Tuning a minibinder against an SRPBCC family protein

Target, an SRPBCC family protein: MGDYRQSITVGVPPALLFSYLADVHNLPKYMPRLTSAEPSGGDKVDVTARIDPEDAPEQDVAGEAWIKVVEDGKSLEWGAAGPHDYHGKLHIGPGDTERNATLVVELHTERTEGDQVDRGLQETLSGIKQAAESR

Starting binder, 83 residues: SKEAFRAFMPRYLRRLIRRLEEALEEGDKEEGRRVLKIVDKMMIEYFSWGGFMIYDQYMTEEIDELFDELEEKKKEMKKFIAQ

A model of the two together, with the target as the first chain:
């Protein structure tokens, strides 16, 4: 069973980072395989993606996730159905100045292989930093 | 579609496993390194925040077992290359 935790500093104020991450339409901006993300009632989000595997034809897939605000301005949770109990939390707090935020991500999945989940989190956190700072 | 993914993924994973097996048999370290790079990139994408959000709901026991087999072959190839 795997619990994973990573953090990054993002060069925007915490309130802006929270608003950015709470808006599910921004998911494709930092998850580049996603082509769309749309709220679909309650906490549900419909996502679409295009998969371009090496040496194989492209695949289009659709998924259903959930994302909810746990504490406004500070924390979100997310997850999706599946056999590995996938879910996570993010926490947003102050950075070293009022213009910076600390983003902490905790992820749980029962599908664990070496360091791949940690590396995937690092890449996603870097993508969030880049997208949020470039908004 | 769920059905398309569940049909495609086992075939793709088996092909990657076969490529590693053949590279090991032939002592072909260059092919081995190429496949390892493909496997590593794929696993990071699939076992990530966004990857789990999309793919976990499509996961089957067969696909899970193939990922386990692929990880074992990846370790075997890394060991071979390191010698």
């Amino acid at each position: 069973m795997g619990d994973y935790r990573q953090s990054i500093t993002v060069g925007v104020p915490p309130a802006l980072l929270f608003s950015y991450l709470a808006d599910v339409h921004n998911l494709p901006k930092y998850m580049p395989r996603l082509t769309s993300a749309e709220p679909s009632g309650g906490d549900k989000v419909d996502v679409t993606a295009r998969i371009d595997p090496e040496d194989a034809p492209e695949q289009d897939v659709a998924g259903e996730a959930w994302i909810k605000v746990v504490e406004d301005g500070k924390s979100l949770e997310w997850g999706a159905a599946g056999p590995h109990d996938y879910h996570g939390k993010l926490h947003i707090g102050p950075g070293d100045t009022e213009r910076n935020a600390t983003l902490v991500v905790e992820l749980h999945t029962e599908r664990t292989e070496g360091d791949q989940v940690d590396r995937g989190l690092q890449e996603t956190l870097s993508g969030i930093k880049q997208a949020a700072e470039s908004r | 579609s769920k059905e398309a993914f569940r049909a495609f993924m086992p075939r793709y994973l088996r092909r990657l496993i076969r490529r590693l097996e053949e590279a090991l048999e032939e002592g072909d370290k260059e092919e081995g390194r190429r496949v390892l790079k493909i496997v590593d990139k794929m696993m990071i994408e699939y076992f990530s925040w966004g990857g789990f959000m999309i793919y976990d709901q499509y996961m089957t026991e067969e696909i899970d077992e193939l990922f386990d087999e692929l990880e074992e072959k990846k370790k075997e190839m890394k060991k071979f290359i390191a010698q």

The binder's four helices face a site of mixed chemistry. Target strands supply hydrophobic V47, I51, V61 and A65. Around them lie target loops carrying M31 to L34, D52 to D55, A81 to Y86 and R111 to E113, and a helix carrying Q116 and R119.

All structures and binding effects described here are computed predictions, not measurements. Each round modifies the template, the best design so far, and is compared with it. Substitutions are carried forward only when a new template is declared.

Round 1 combines M53->L and D56->V, and the modelled interface holds level. In binder helix 3, leucine keeps methionine's contact with target A65 and adds M31. Valine gives up aspartate's hydrogen bonds to target H84 and rests against Y86. Hydrophobic gains may offset polar losses.

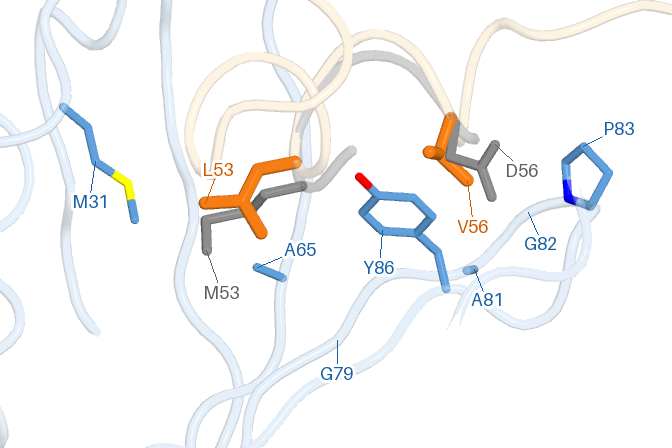
M53->L and D56->V near target M31, A65 and Y86, with old side chains gray, new ones orange and target residues blue. Throughout, dashed lines are the polar contacts of just the one model drawn; the text counts only contacts that most of the models share.

Round 2 tries S1->A with A4->V, which is predicted to be tolerated, without benefit. The binder's first residue trades a backbone hydrogen bond to target D60 for contact with V61 and A62, while the larger valine meets target Q59. Extra packing at this end seems to count for little.

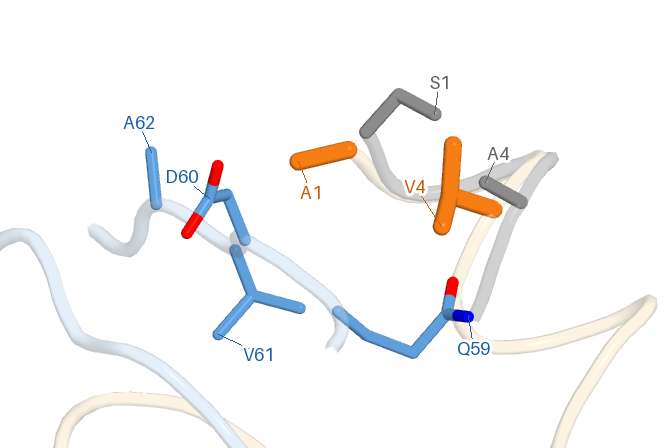
S1->A and A4->V beside target Q59 to A62.

In round 3, A4->Y leaves the computed ranking essentially unchanged. Alanine only grazes target Q59, whereas tyrosine packs and hydrogen bonds there. However, binder F8 loses that same glutamine, so one contact may simply replace another.

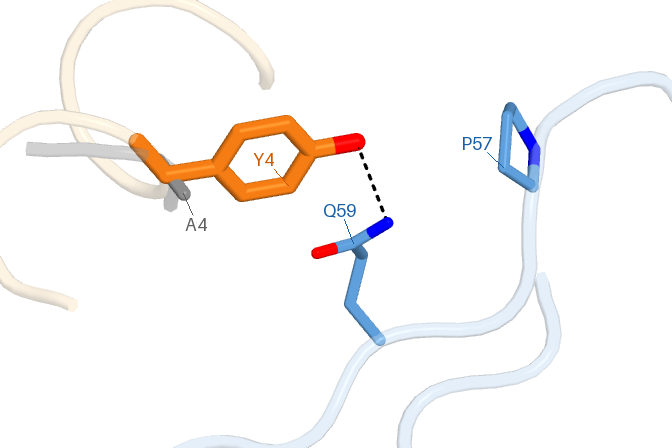
A4->Y with target P57 and Q59.

Round 4 pairs W49->G with I54->V, and the modelled interface improves. The binder's loop tryptophan lies among target M31, W78, L90, T124 and I128; glycine abandons these and forms a backbone hydrogen bond with target R33. In helix 3, valine retains target V47, A49 and V61, exchanging L34 for A62. Less bulk may let the binder seat better, though neither substitution can be credited alone. This design becomes the template.

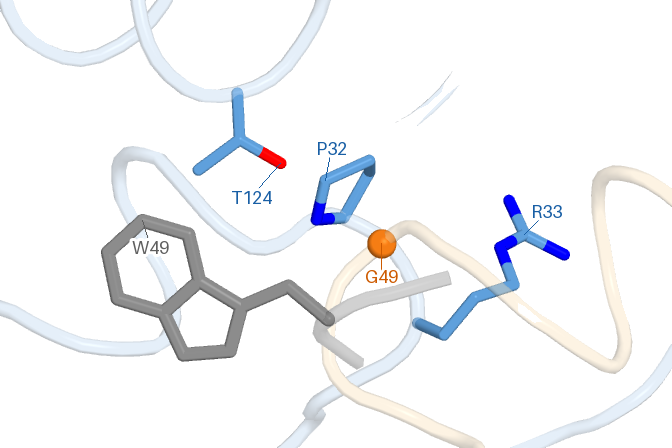
W49->G near target P32, R33 and T124, with the old binder laid onto the new pose.

Round 5 makes F52->R, which is predicted to stabilize the complex. Phenylalanine in binder helix 3 packs against target H84, Y86 and R111. Arginine keeps Y86 and adds a hydrogen bond to target T109 and a salt bridge to E113. Its long stem and charged tip apparently suit a patch that is both aromatic and polar. R52 joins the template.

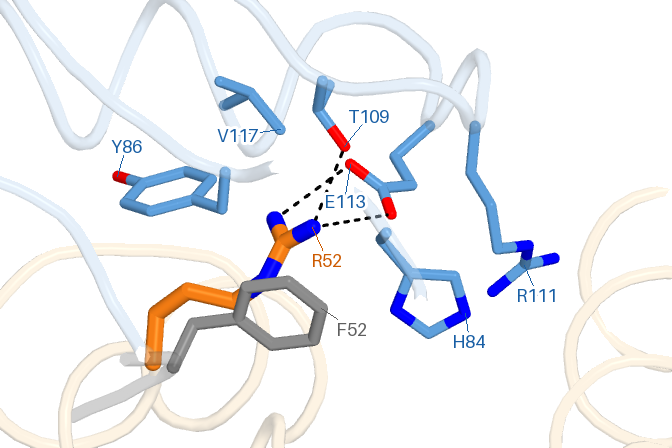
F52->R among target H84, Y86, T109, R111 and E113.

With Y58->L in round 6, the modelled interface deteriorates sharply. Both side chains touch target V61 from helix 3, but leucine cannot reproduce tyrosine's hydrogen bond to the target A62 backbone. Binder R52 also loses its salt bridge. Hydrophobic contact alone appears insufficient here.

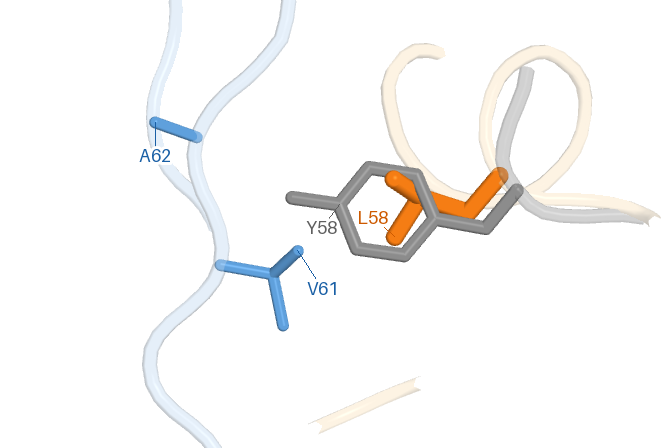
Y58->L beside target V61 and A62.

Round 7 introduces E45->L, computed to be highly unfavorable. Glutamate in binder helix 2 lies against target R33 and I51, while leucine keeps only R33. Removing a negative charge beside arginine is a plausible cost, and binder Y12 and I38 also lose contacts with target E54.

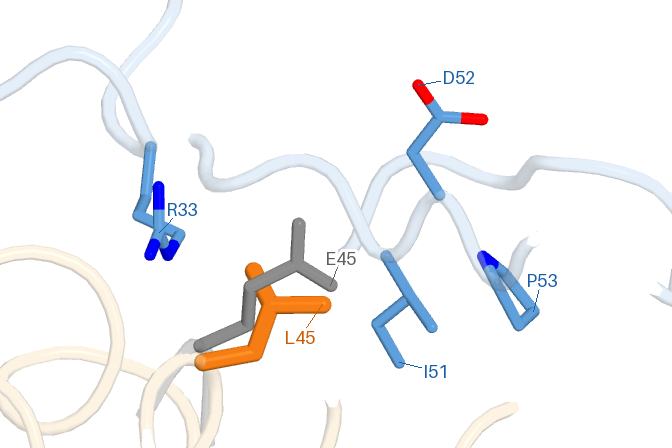
E45->L with target R33 and I51 to P53.

Round 8 tests R52->M with M53->L, a pair predicted to destabilize the complex severely. Methionine packs against target H84 and Y86 but forfeits arginine's bonds to T109 and E113. Leucine keeps target A65 and exchanges M31 for W78 and Y86. Given round 5, the missing polar bonds are the likelier cause.

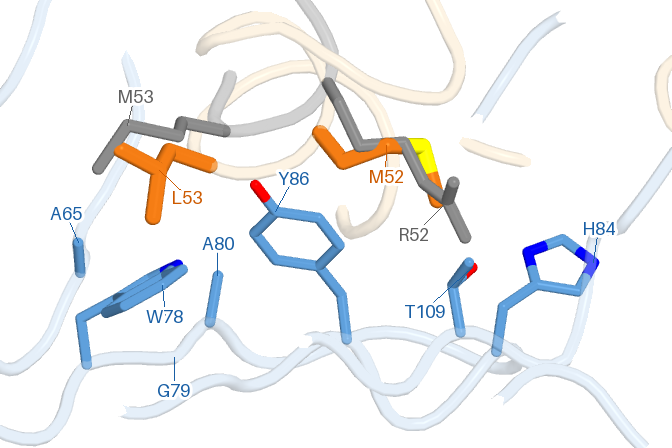
R52->M and M53->L near target A65, W78, H84, Y86 and T109.

In round 9, G51->D is predicted to be very damaging. Glycine in helix 3 sits lightly against target P32, A49 and I51. Aspartate gains a salt bridge to target R33 and touches L34, yet contacts shift as far away as binder helix 1. There may be too little room for this side chain, whatever bond it offers.

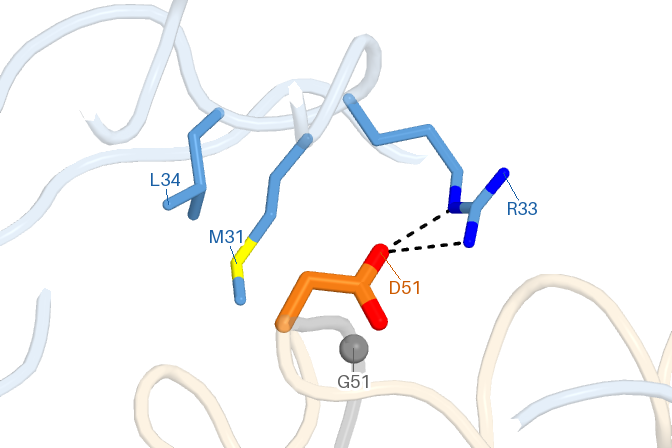
G51->D near target M31, R33 and L34, with the old binder laid onto the new pose.

Round 10 combines R52->Q and Q57->E, and the result is inferior by the score. Glutamine 52 retains target Y86 without bonding to T109 or E113. Further along helix 3, glutamate loses the packing on target G63 and A81 and the backbone hydrogen bond to A81. Either loss could contribute.

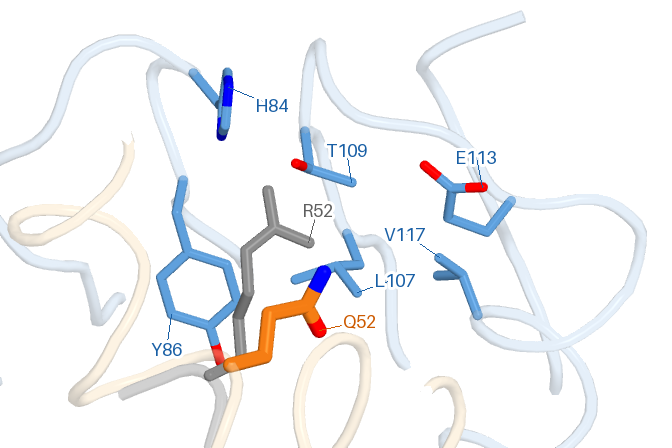
R52->Q among target H84, Y86, T109 and E113.

Round 11 joins E45->L to Q57->R, and the modelled interface deteriorates. Leucine now touches target R33, I51 and P53, while arginine merely skims the region around G63 and A81 that glutamine contacts. The decline is smaller than with E45->L alone, so arginine may partly compensate, although its contacts do not show how.

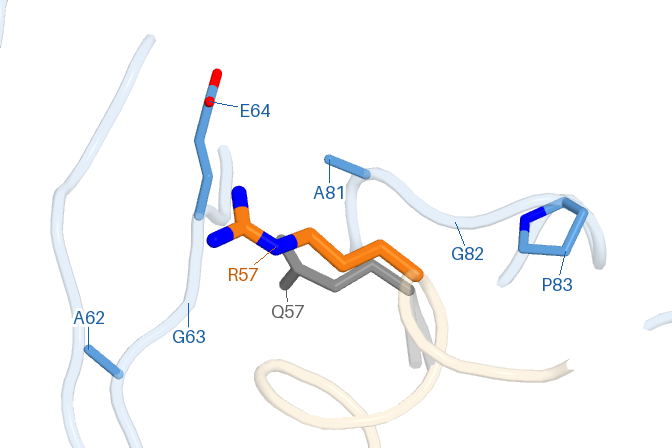
Q57->R near target G63, E64 and A81 to P83.

In round 12, R19->K and D56->V are computed to be strongly unfavorable together. Lysine in binder helix 1 fails to keep arginine's salt bridge to target D55. Valine packs against target H84 and Y86 but lacks aspartate's hydrogen bond to H84. Since D56->V is tolerated in round 1, the cost may come from position 19 or from the changed template.

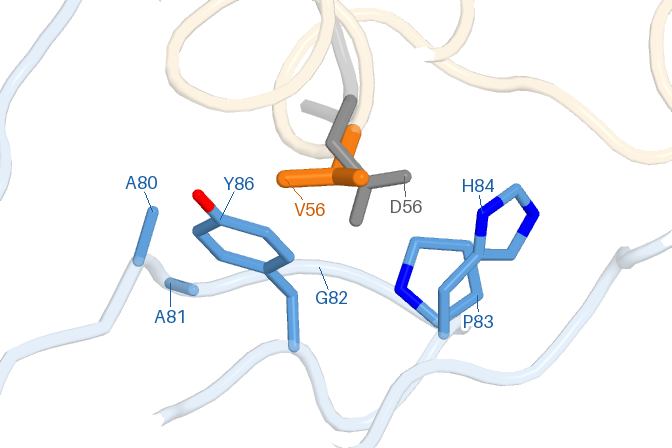
D56->V beside target G82, H84 and Y86.

Round 13 pairs M53->L with M59->L, which is predicted to be advantageous. Leucine 53 keeps target M31 and exchanges A65 for G79, A80 and Y86. Leucine 59, in the loop after helix 3, keeps target H84 and adds T112. The branched side chains may fit these surfaces more closely, but M53->L has now appeared with three different outcomes, so its own contribution is uncertain. The pair enters the template.

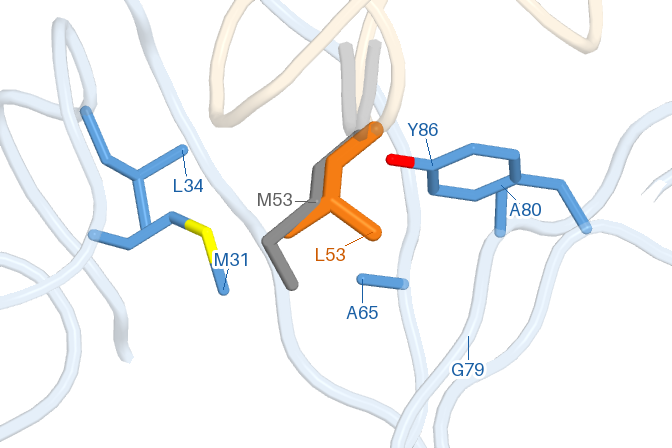
M53->L among target M31, G79, A80 and Y86.

Round 14 makes I44->D and E71->N, predicted to destabilize the complex. Isoleucine in helix 2 packs against target Q116 and R119. Aspartate preserves the backbone hydrogen bond to target R33 but swaps that packing for a salt bridge to R119. Position 71, in helix 4, hardly reaches the target with either residue, so lost hydrophobic cover at 44 is the more plausible explanation.

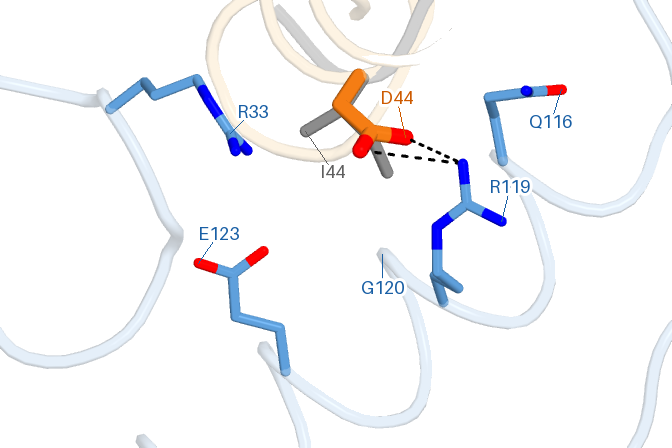
I44->D near target R33, Q116 and R119.

K37->R and E61->D, in round 15, are computed to be neutral. Neither original residue contacts the target consistently; afterward, arginine just brushes target E54 and aspartate stays clear. Both substitutions conserve charge at peripheral positions, which probably explains the indifference.

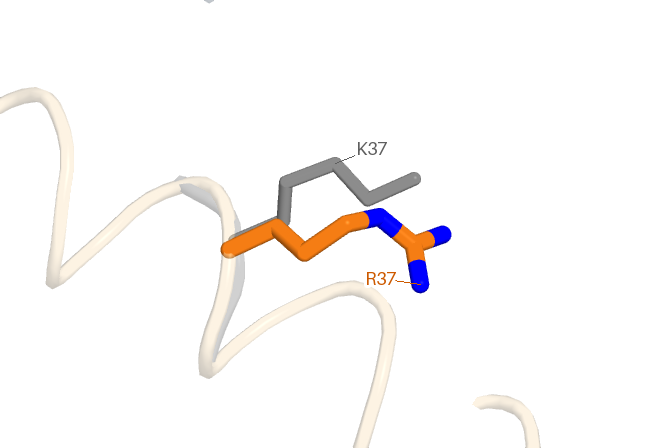
K37->R, with no target residue close enough to be drawn.

Round 16 tries E45->Q with E71->N, and the modelled interface neither improves nor deteriorates. In this template, binder E45 hydrogen bonds to the backbone of target D52. Glutamine keeps that bond and packs against target R33 and I51, while asparagine remains marginal. Polarity, more than charge, may therefore be what leucine lacks at position 45.

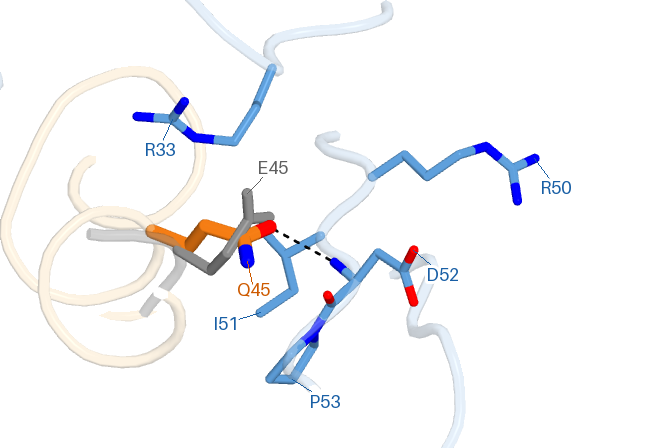
E45->Q beside target R33 and I51 to P53.

In round 17, R34->E with E45->Q is predicted to be severely damaging. Glutamine again bonds to the target D52 backbone, and binder position 34 has no lasting target contact before or after. Direct contacts do not explain the result. The charge reversal might disturb helix 2 or repel the target's acidic D52 to D55 loop.

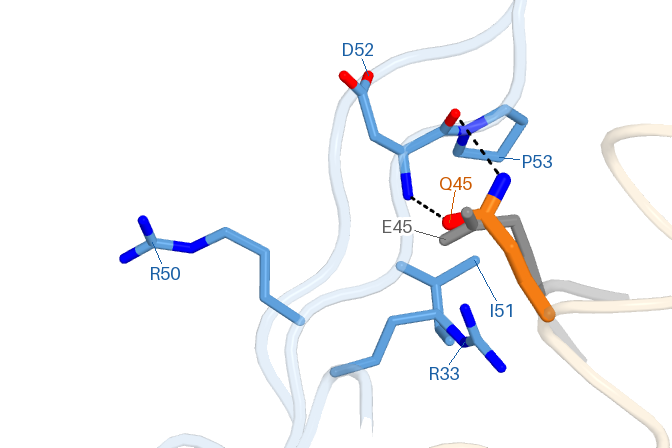
E45->Q with target R33 and R50 to P53.

Round 18 combines M43->L and E45->Q, which is computed to be unfavorable. Leucine, like methionine, packs against target Q116 from helix 2, and glutamine retains the bond to target D52. Binder Y12 and I38 lose target D55, but that also largely happens in round 16. Suspicion falls on leucine's shape, with no clear support from the contacts.

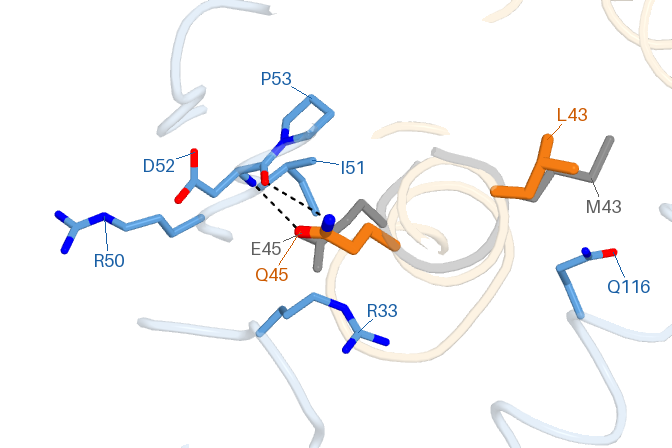
M43->L and E45->Q with target R33, I51, D52 and Q116.

The best design is the round 13 template, carrying W49->G, F52->R, M53->L, I54->V and M59->L. It is predicted to be far superior to the starting binder, and its interface is modelled with confidence.

Final binder: SKEAFRAFMPRYLRRLIRRLEEALEEGDKEEGRRVLKIVDKMMIEYFSGGGRLVYDQYLTEEIDELFDELEEKKKEMKKFIAQ

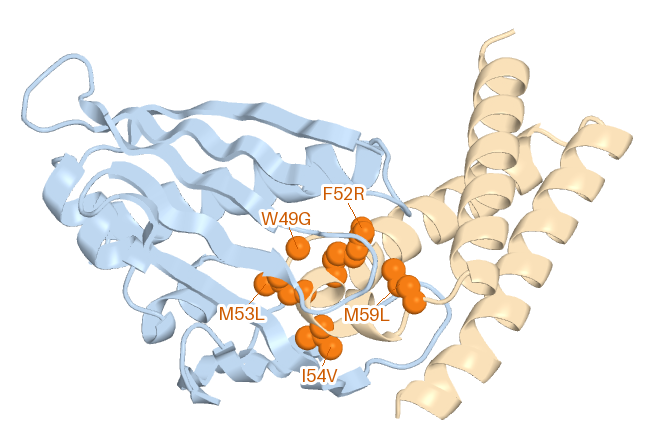
The final complex, with the target pale blue, the binder pale orange and side chains that differ from the start as orange spheres.

The predictions favor an interface centered on binder helices 2 and 3. The clearest preferences are arginine at 52, lying against target Y86 and hydrogen bonding around T109 to T112; tyrosine at 58, reaching the target A62 backbone; glycine at 51; and a polar residue at 45, bonding to the target D52 backbone. Evidence from paired substitutions supports glycine at 49 with valine at 54, leucines at 53 and 59, and hydrophobic I44 and M43 against target Q116. Binder D56 and D64 add hydrogen bonds to target H84, and D68 pairs with target R111.

The predictions discourage leucine at 45 or 58 and aspartate at 44 or 51, even though each aspartate gains a salt bridge. They also suggest, less directly, keeping binder R19 and R34, and show no reward for the extra contacts tried at positions 1 and 4.